The site offered two kinds of surface at once. Helices of the target presented a mostly greasy face (Val51, Met92, Ala95, Gly96, Phe103, Ala104, Met107) interrupted by one acid, Glu100, while nearby loops added Arg9, Trp55 and Asp110. A binder had to bury hydrophobic side chains there without leaving the charged and polar groups unanswered.

The target was a gene transfer agent family protein from Sphingomonadaceae, possibly one domain of a longer chain; such proteins belong to phage-like particles that carry DNA between bacteria. Its sequence: MHTNPHQSRSAVLENVFVHDGYFRLALRIGELITLQEKTGVGPYVLANRIVHGEWRVTDITETVRLALIGGGMGEQQAYDLVTRAITPGNLMTYAGLAGEALFAAIMGVDDEQPEAIDGEGDEDPFPQTPVD

The binder was a nanobody, numbered here sequentially along the chain. The starting sequence: QVQLQESGGGLVQAGGSLRLSCKASGIPVSLPFTTWYRQAPGKERELVALISPSGTIYTVDSVKGRFTISRDNVQNTVYLEMNNLKPEDTAVYYCNAADLLTGKQYWGQGTQVTVSS

Here is the predicted structure of the unmutated complex.
Amino acid sequence: MHTNPHQSRSAVLENVFVHDGYFRLALRIGELITLQEKTGVGPYVLANRIVHGEWRVTDITETVRLALIGGGMGEQQAYDLVTRAITPGNLMTYAGLAGEALFAAIMGVDDEQPEAIDGEGDEDPFPQTPVD
Amino acid sequence: QVQLQESGGGLVQAGGSLRLSCKASGIPVSLPFTTWYRQAPGKERELVALISPSGTIYTVDSVKGRFTISRDNVQNTVYLEMNNLKPEDTAVYYCNAADLLTGKQYWGQGTQVTVSS
């Protein structure tokens, strides 16, 4: 495993669960240009459109597909996985993931605090709730 | 029904710190992307930081290393910890949450942060 020598941002989402496996998601400049062509808007507009619930289905499917490709997956594999994974009934899950991939590319991901988020209420490294 | 309430703003000297809170009611704070925006007089509202439903954090370059967003699902609150504040951070800070399913957005009232030299 890499030891990241700095707490810099990463444009890569590691170990992302998609359908039946864990994958690396990244939108490199080439994928961003393709996504811009397919959606008709720049990446920042697209990201905001998605996280504000104004997404089109293709905004989600193309973002996830291209992010899988940018993360190292072959084009056919990415197409096949997205076709199986993103279906009616689960679009909101993948809208969230698409937004995450876009914001990672645009702003970088600060190092995440909780690795295993199961809703168990991880202890915050900051002082707990402010004293009343 | 759904409400966001910001608090924690105030007047602070350059180099100082503040912690803003965005307490949500009517929606679990982990459901939407939760975003801090700020707006200085005469400027457009600008994104500062956001946290995804999964807990992934994003911060704009101008405040990276100085501002930290975090979320407490038990208190249903998102925080913005602001350190090493500068006069150019002076703005009204707004909390926003968006329901990905309905497209409905919720905004807090804003909290003023004023950084004096």
């Amino acid at each position: 495993m890499h030891t990241n020598p700095h707490q810099s941002r990463s444009a890569v989402l590691e170990n992302v669960f998609v359908h039946d496996g864990y994958f690396r998601l990244a939108l490199r400049i080439g994928e961003l240009i393709t996504l811009q062509e397919k959606t008709g808007v720049g990446p920042y507009v697209l990201a905001n459109r998605i996280v504000h619930g104004e997404w089109r289905v293709t905004d989600i499917t193309e973002t996830v597909r291209l992010a899988l490709i940018g993360g190292g997956m072959g084009e056919q594999q990415a197409y096949d996985l997205v076709t199986r994974a993103i279906t009616p009934g689960n679009l909101m899950t993948y809208a969230g993931l698409a937004g995450e991939a876009l914001f990672a590319a645009i702003m970088g991901v600060d190092d995440e605090q909780p690795e295993a988020i199961d809703g168990e209420g991880d202890e915050d490294p900051f002082p707990q709730t402010p004293v009343d | 029904q759904v409400q966001l309430q910001e608090s924690g703003g105030g007047l602070v000297q350059a180099g100082g710190s503040l912690r803003l809170s965005c307490k949500a009611s009517g929606i679990p704070v982990s459901l939407p992307f939760t975003t801090w925006y700020r707006q200085a007089p005469g400027k457009e509202r600008e994104l500062v930081a956001l946290i995804s439903p999964s807990g992934t954090i994003y911060t704009v370059d101008s405040v990276k290393g100085r501002f930290t967003i975090s979320r407490d699902n038990v208190q249903n609150t998102v925080y913005l910890e602001m350190n090493n504040l500068k006069p150019e951070d002076t703005a009204v800070y707004y909390c926003n949450a968006a329901d990905l399913l309905t497209g409905k957005q919720y905004w807090g009232q804003g909290t003023q942060v004023t950084v004096s030299s």

Every structure and every outcome below was computed by modelling the complex and judging its interface; nothing was measured.

The first variant combined F33D and L100F. Phe33, in CDR1, lay against the target's Val51, Gly96, Gly99 and Glu100. Leu100, in CDR3, packed on Val51 and Met92, and its backbone hydrogen-bonded to Trp55. Under F33D + L100F, predicted binding to the target was much worse, and the baseline stayed. The new side chains could not be placed reliably. A likely contributor was Asp33, which would put a negative charge near Glu100 and give up a greasy contact.

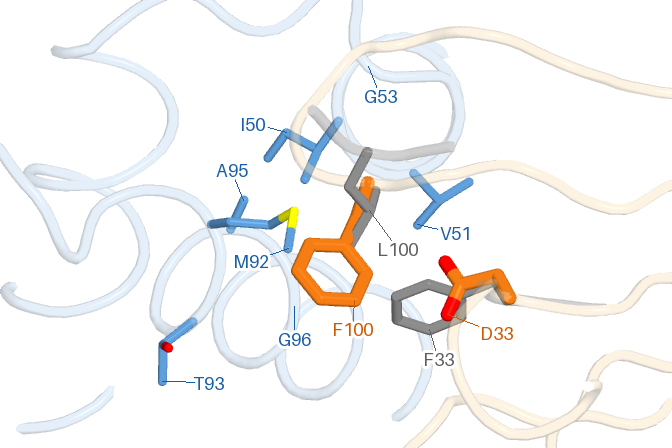
F33D and L100F near the target's Val51, Met92 and Gly96, with the old side chains in gray, the new ones in orange and the target's residues in blue; the variant is laid onto the earlier design's pose. Each close-up shows one of several predicted models, with close polar atoms joined by dashes; some don't hold up in repeat predictions, and the text doesn't count them.

Next came P28T + S30N + T56V. Pro28 and Ser30, in CDR1, had no steady contact with the target; Thr56, in CDR2, packed on its Val109. With all three tried together, binding to the target dropped, per the model, and none was kept. The new contacts were too uncertain to read, so the result remained unexplained and could not be pinned on any one swap.

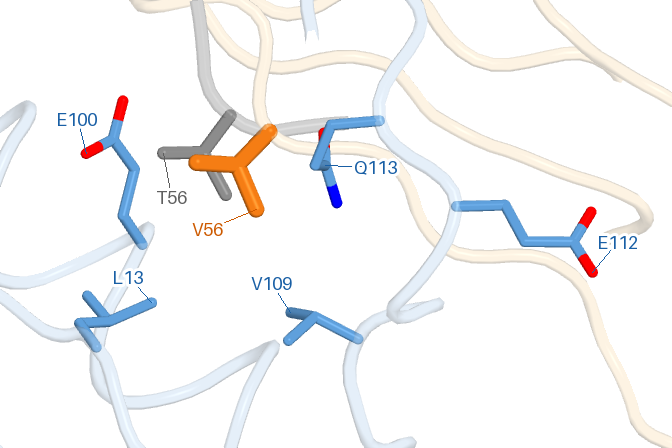
The T56V swap, drawn with the target's Leu13, Glu100, Val109, Glu112 and Gln113.

The third variant, A98P + D99S + L100Y, changed three neighbors in CDR3. Ala98 packed on the target's His52, Asp99 only grazed Gly53, and Leu100 still held Val51, Met92 and Trp55. The modelled effect on target engagement was a large reduction relative to the baseline, which was retained. No trustworthy contacts emerged for the new residues. Tyr100 may simply have been too bulky for leucine's place, though the other two swaps could equally have mattered.

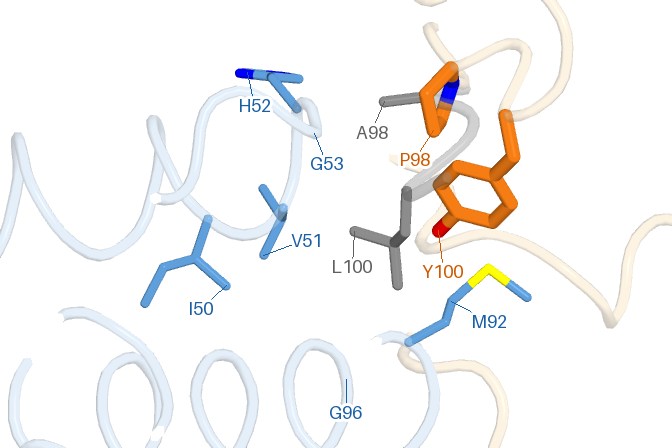
L100Y and A98P beside the target's Val51, His52 and Met92, with the variant laid onto the earlier design's pose.

I57A + A98P followed. Ile57, in CDR2, packed on the target's Asp110 and paired with it backbone to backbone; Ala98 sat on His52. Against the target, this variant was predicted to perform about on par with the baseline, and it was not adopted. The pose shifted. Ala57 now only skimmed Gly108, and Tyr58 lost its packing on Glu100, but Pro98 touched Val51 as well as His52. That gain may have offset the losses.

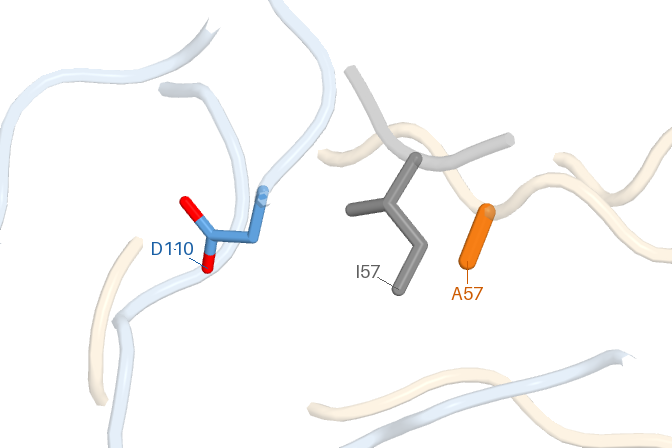
The I57A swap near the target's Asp110.

I57W + Y58F + L100N went in next. Ile57 still had its Asp110 contacts. Tyr58, also in CDR2, hydrogen-bonded to the backbone of the target's Glu100 and packed on Glu100, Phe103, Ala104 and Met107. Leu100 kept its packing and its backbone bond to Trp55. Binding was evaluated for the trio, which was predicted to help, and all three swaps were carried forward. In a shifted pose, Trp57 packed on Asp110 and Gln113, Phe58 kept its predecessor's packing and added Val109, and Asn100 kept Trp55 and Met92. Phe58 lost a hydrogen bond but remained aromatic, which probably suited this greasy patch.

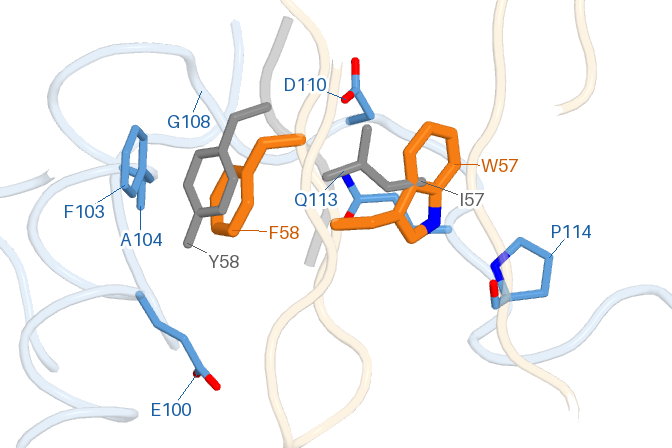
Y58F and I57W, drawn with the target's Glu100, Phe103, Ala104, Asp110 and Gln113.

On this new baseline, L50M + G55Y + T59V altered CDR2 at three points. Leu50 packed on the target's Phe103 and Met107, Gly55 had no steady contact, and Thr59 hydrogen-bonded to Asp110 through both backbone and side chain. Under these swaps, predicted binding was far worse, and the baseline stood. The new contacts could not be resolved. Valine cannot make the side-chain hydrogen bond that Thr59 made, a plausible part of the loss.

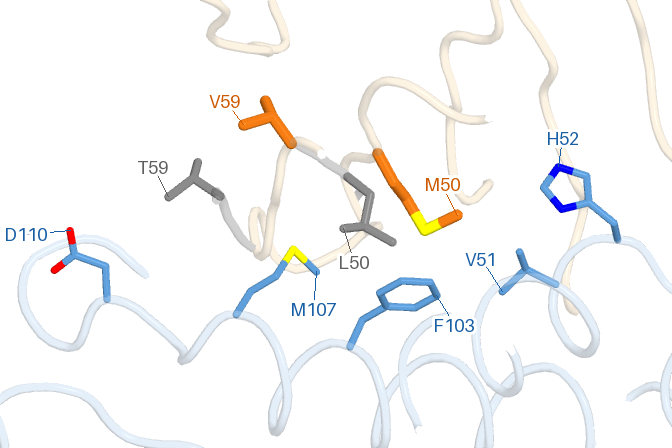
L50M and T59V near the target's Phe103, Met107 and Asp110.

G55N + F58I came next. Gly55 still had no steady contact, whereas Phe58 covered the target's Glu100, Phe103, Ala104, Met107 and Val109. With the pair tried, binding fell sharply, per the model, and neither swap was kept. The new side chains had no dependable placement. Isoleucine is greasy but not aromatic, and it may have filled the space less well than phenylalanine; the role of Asn55 stayed open.

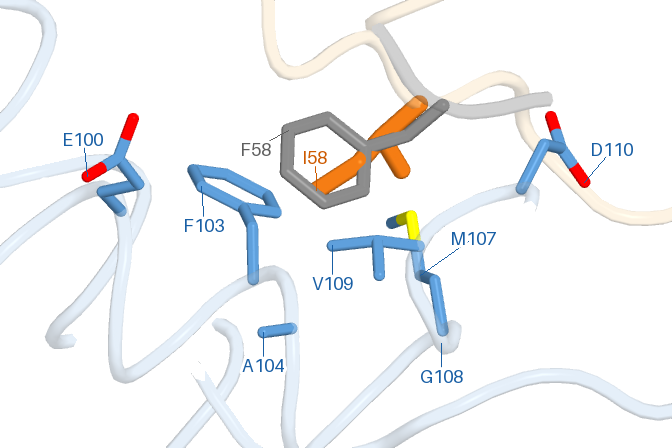
The F58I swap, drawn with the target's Glu100, Phe103, Ala104, Met107 and Val109.

S30N + G103S paired a CDR1 swap with a CDR3 one. Ser30 had no steady contact, and Gly103 lightly touched the target's His52 and Gly53. The computed effect on target engagement was an improvement over the baseline, so both swaps were carried forward. After a shift in pose, Asn30 grazed Met92, and the Ser103 side chain hydrogen-bonded to the backbone of Gly53. That bond, unavailable to glycine's side chain, may have helped, though the two swaps were not separated.

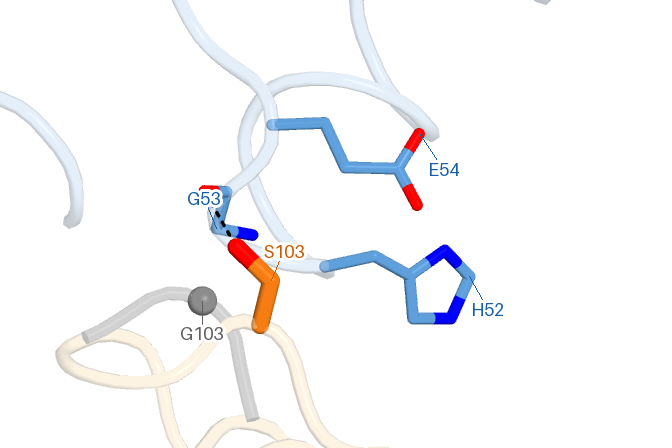
The G103S swap beside the target's His52, Gly53 and Glu54.

P32L + A98P was then built. Pro32, in CDR1, had no steady contact; Ala98 packed on the target's His52. Against the target, the variant was expected to perform worse than the baseline, which was kept. Yet the listed contacts were unchanged: Leu32 still found no steady partner and Pro98 still packed on His52. The contacts gave no reason for the drop.

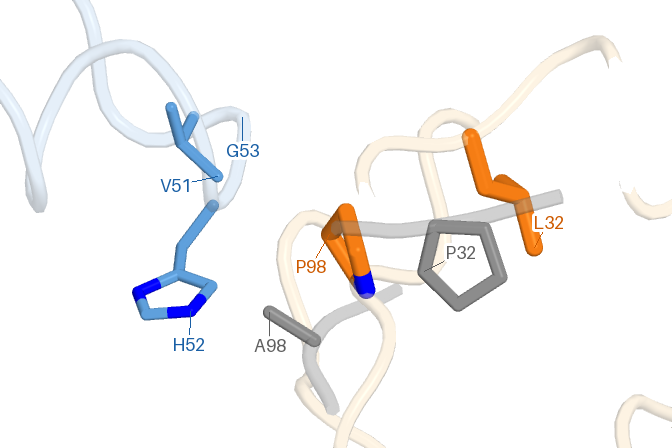
A98P and P32L, drawn with the target's Val51, His52 and Gly53.

N96S + N100R + Q105R spread three swaps over CDR3. Asn96 grazed the target's His52, Asn100 hydrogen-bonded to Trp55 and packed on Met92, and Gln105 bonded to and packed on His52. Binding was evaluated for the trio, which was predicted to hurt it badly, so nothing was carried forward. Arg105 kept its predecessor's contacts, but Ser96 had none and Arg100 only brushed Met92. The pose moved, and Trp57's backbone pairing with Asp110 and Asp61's salt bridge with Arg9 disappeared. The long, charged Arg100 probably fitted poorly where Asn100 had been.

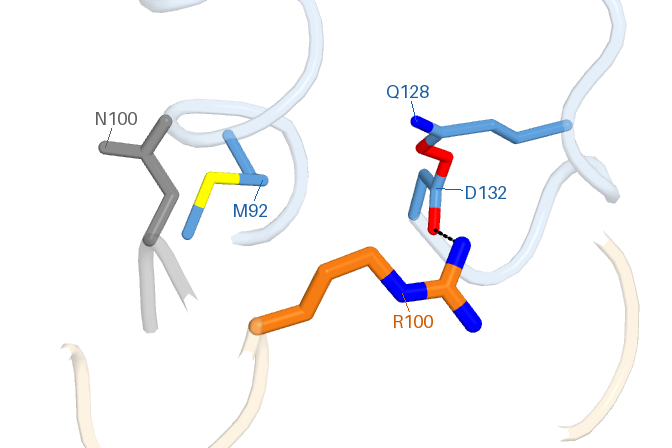
The N100R swap, drawn with the target's Met92, Gln128 and Asp132; the old binder is laid onto the new pose.

T56D + T59Y + A98H was the next variant. Thr56 packed on the target's Val109, Thr59 bonded to and packed on Asp110, and Ala98 rested on His52. Under these swaps, binding was predicted to be much worse, and the baseline was unchanged. No reliable new contacts could be read. Asp56 would bring a negative charge to a region containing Glu100 and Asp110, a reasonable suspect but not an isolated one.

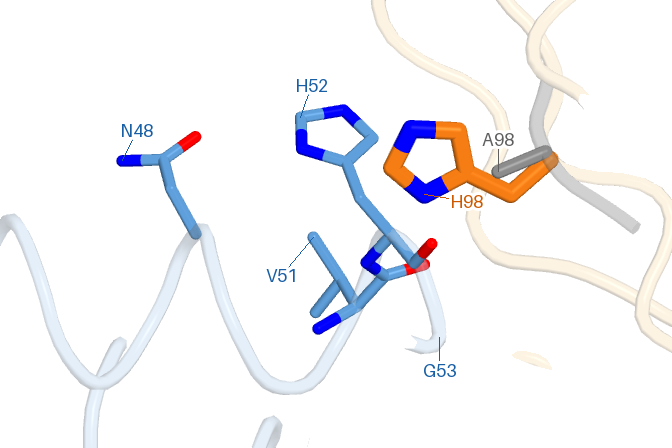
The A98H swap near the target's Asn48, Val51, His52 and Gly53, with the variant laid onto the earlier design's pose.

W57N + T59W + A98W changed the same region again. Trp57 paired with the target's Asp110 through its backbone and packed on Asp110 and Glu112; Thr59 and Ala98 were as before. With the three tried together, binding dropped steeply, per the model, and they were discarded. Asn57 lost all steady contact, and Trp59 only skimmed Arg9, Met107 and Asp110. Trp98 did gain packing on Gly53 and Met92 beside His52, and Tyr37 gained a hydrogen bond to His52. Those gains evidently did not compensate; the lost polar contacts with Asp110 are a likely reason.

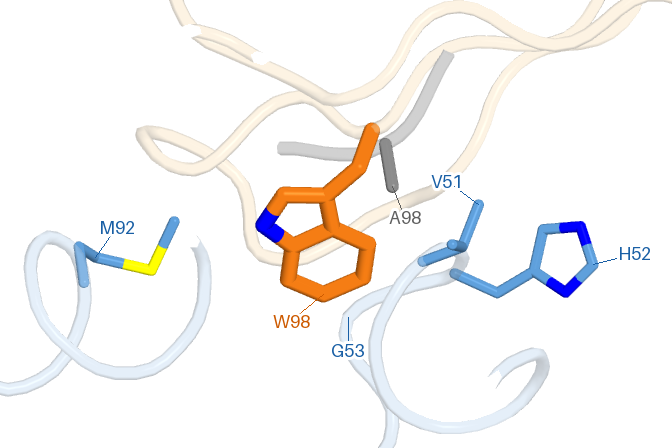
The A98W swap near the target's Val51, His52, Gly53 and Met92, with the old binder laid onto the new pose.

P53R + T56V + W57A stayed within CDR2. Pro53 had no steady contact, Thr56 packed on the target's Val109, and Trp57 held Asp110 and Glu112. The modelled effect on target engagement was an improvement over the baseline, and all three swaps were adopted. Arg53 still touched nothing steadily. Val56 packed on Glu100, Val109 and Pro114, while Ala57 kept both the backbone pairing and the packing with Asp110. Gln105 lost its hydrogen bond to His52. Greasier Val56 probably suited Val109, although T56V had appeared earlier in a weaker-scoring trio.

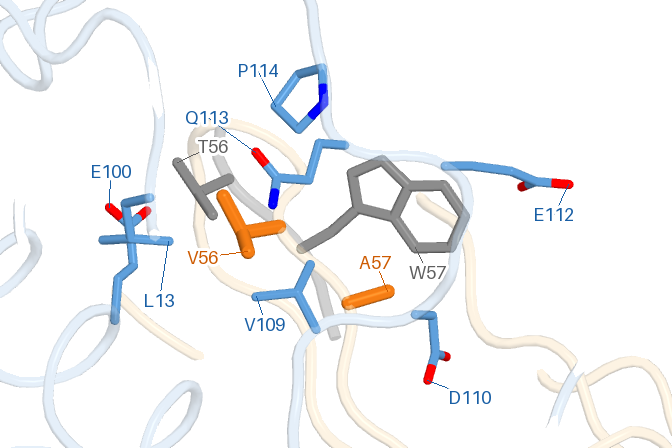
W57A and T56V, drawn with the target's Glu100, Val109, Asp110, Glu112 and Pro114.

G55Y + A98P + L101T followed. Gly55 now grazed the target's Pro114, Ala98 packed on His52, and Leu101, in CDR3, packed on Met92. Against the target, this variant was predicted to perform worse than the baseline, which stayed in place. Tyr55 and Pro98 kept their predecessors' contacts, but Thr101 had none. Asn100's hydrogen bond to Trp55 and Ser103's to Gly53 also went. Replacing greasy Leu101 with a smaller, more polar residue may have loosened this edge.

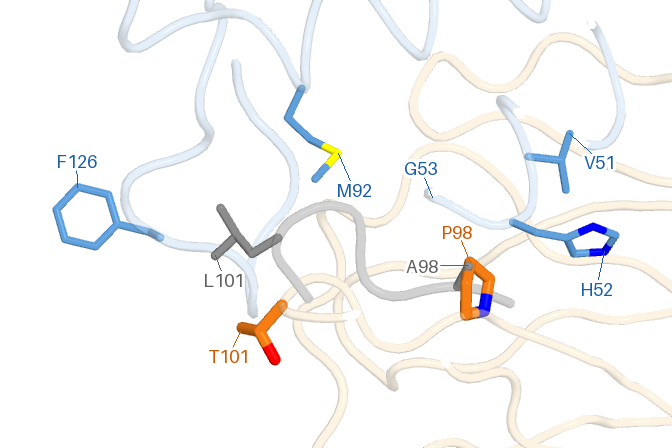
A98P and L101T, drawn with the target's Val51, His52, Met92 and Phe126.

L50P + T59H came next. Leu50 packed on the target's Phe103 and Met107, and Thr59 made its backbone and side-chain hydrogen bonds to Asp110. Binding was evaluated for the pair, which was predicted to hurt it severely, and neither swap was kept. Pro50 retained its packing and Phe33 reached Phe103, but His59 kept only the side-chain bond. Val56 let go of Val109, and Ala57 lost its backbone pairing with Asp110. Proline's rigid backbone may have disturbed the strand around it.

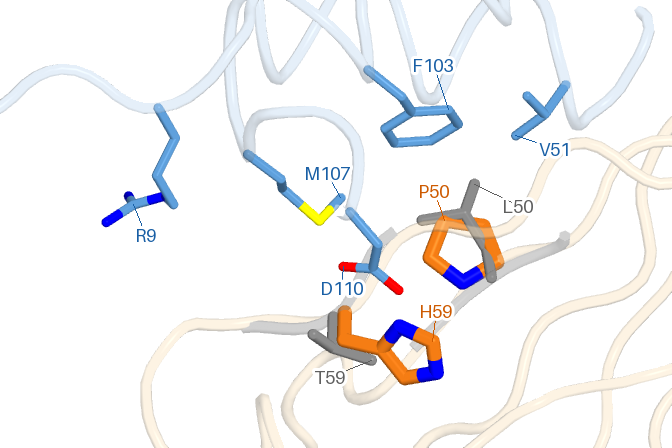
T59H and L50P near the target's Arg9, Phe103, Met107 and Asp110.

P28T + V29P + P32L reworked CDR1. Pro28 and Val29 had no steady contact, and Pro32 merely brushed the target's Gly96. Under these swaps, predicted binding was better, and all three were carried forward. Thr28 and Pro29 still touched nothing steadily; Leu32 packed on Ala95, while Leu101 lost its packing on Met92. The new greasy contact from Leu32 may have helped, but P28T and P32L had each featured in an earlier, poorer variant.

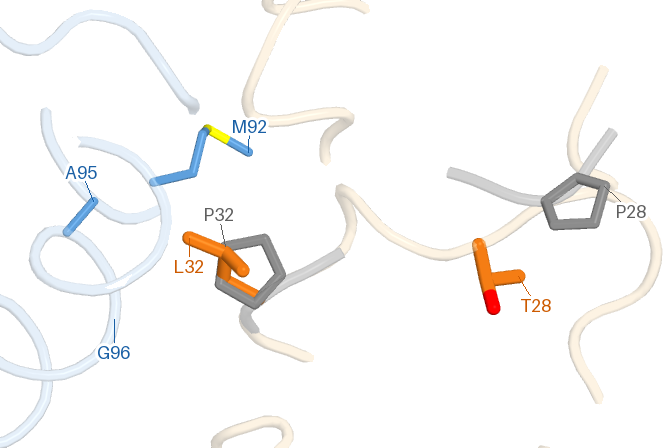
P32L and P28T near the target's Met92, Ala95 and Gly96.

N30D + F58A + N96R was tried on that design. Asn30 packed on the target's Met92, Phe58 covered Glu100, Phe103, Ala104, Met107 and Val109, and Asn96 grazed His52. With these swaps, binding fell heavily, per the model, and the baseline held. Arg96 gained packing and a hydrogen bond at His52, but Asp30 only skimmed Met92 and Ala58 reached Met107 alone. Leu32 lost Ala95 and Leu50 lost Met107. Losing the large Phe58 side chain was probably costly.

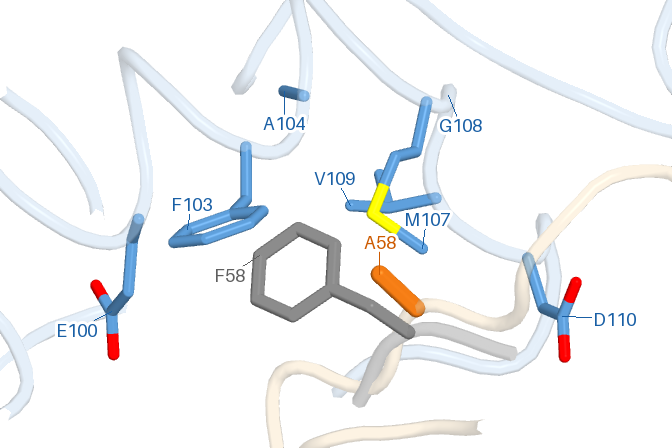
The F58A swap, drawn with the target's Glu100, Phe103, Ala104, Met107 and Val109.

Last came V56A + D99E + L101F. Val56 packed on the target's Glu100 and Val109, Asp99 grazed His52, and Leu101 lightly touched Met92. The computed effect on target engagement was a large reduction relative to the baseline, and nothing was adopted. The new contacts were not dependable. Alanine offers less greasy surface than valine, which may have contributed.

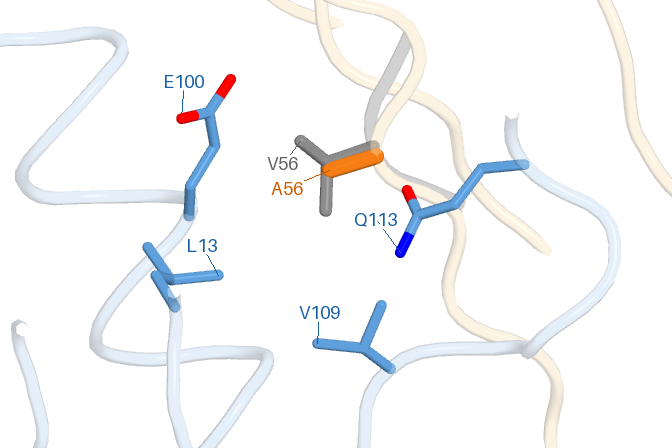
The V56A swap near the target's Leu13, Glu100, Val109 and Gln113, with the variant laid onto the earlier design's pose.

The overall best was therefore the design carrying P28T, V29P, S30N, P32L, P53R, T56V, I57A, Y58F, L100N and G103S, predicted to bind far better than the start. Its sequence: QVQLQESGGGLVQAGGSLRLSCKASGITPNLLFTTWYRQAPGKERELVALISRSGVAFTVDSVKGRFTISRDNVQNTVYLEMNNLKPEDTAVYYCNAADNLTSKQYWGQGTQVTVSS

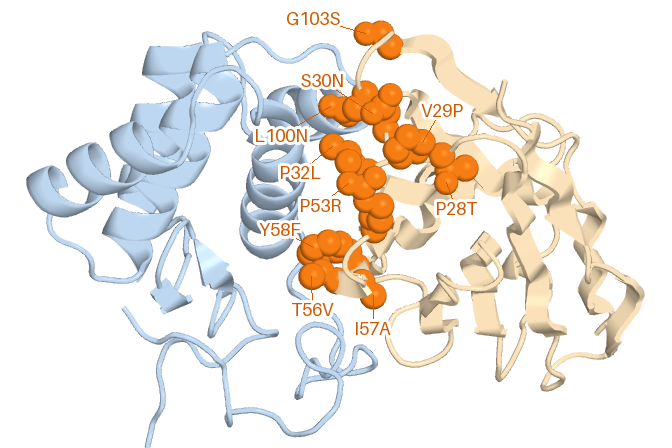
The whole final complex, with the target in pale blue, the binder in pale orange and the side chains that differ from the start as orange spheres.

The predictions favored a binder that set a greasy CDR2 center against the target's helices. Position 58 wanted an aromatic: phenylalanine entered with an improvement, while isoleucine and alanine both came in much poorer variants. Leucine at 50 and phenylalanine at 33 were likewise best left alone, and valine suited 56 in the later design. Around that core, threonine at 59 answered Asp110, and every replacement tried there (valine, tyrosine, tryptophan, histidine) accompanied a large loss. Position 57 tolerated a small residue as long as its backbone still met Asp110. Ser52 and Ser54, never varied, hydrogen-bonded to Glu100 in the final model.

In CDR3, the predictions favored compact polar residues at 100 and 103, near Trp55 and Gly53, and a small alanine at 98, where proline never helped and histidine and tryptophan came with large losses. Bulk or positive charge at 100, and acids near Glu100, looked best avoided. Because swaps came in groups, these remain leanings rather than isolated effects, and P28T, S30N, P32L and T56V showed that the same swap can accompany a loss in one design and a gain in another.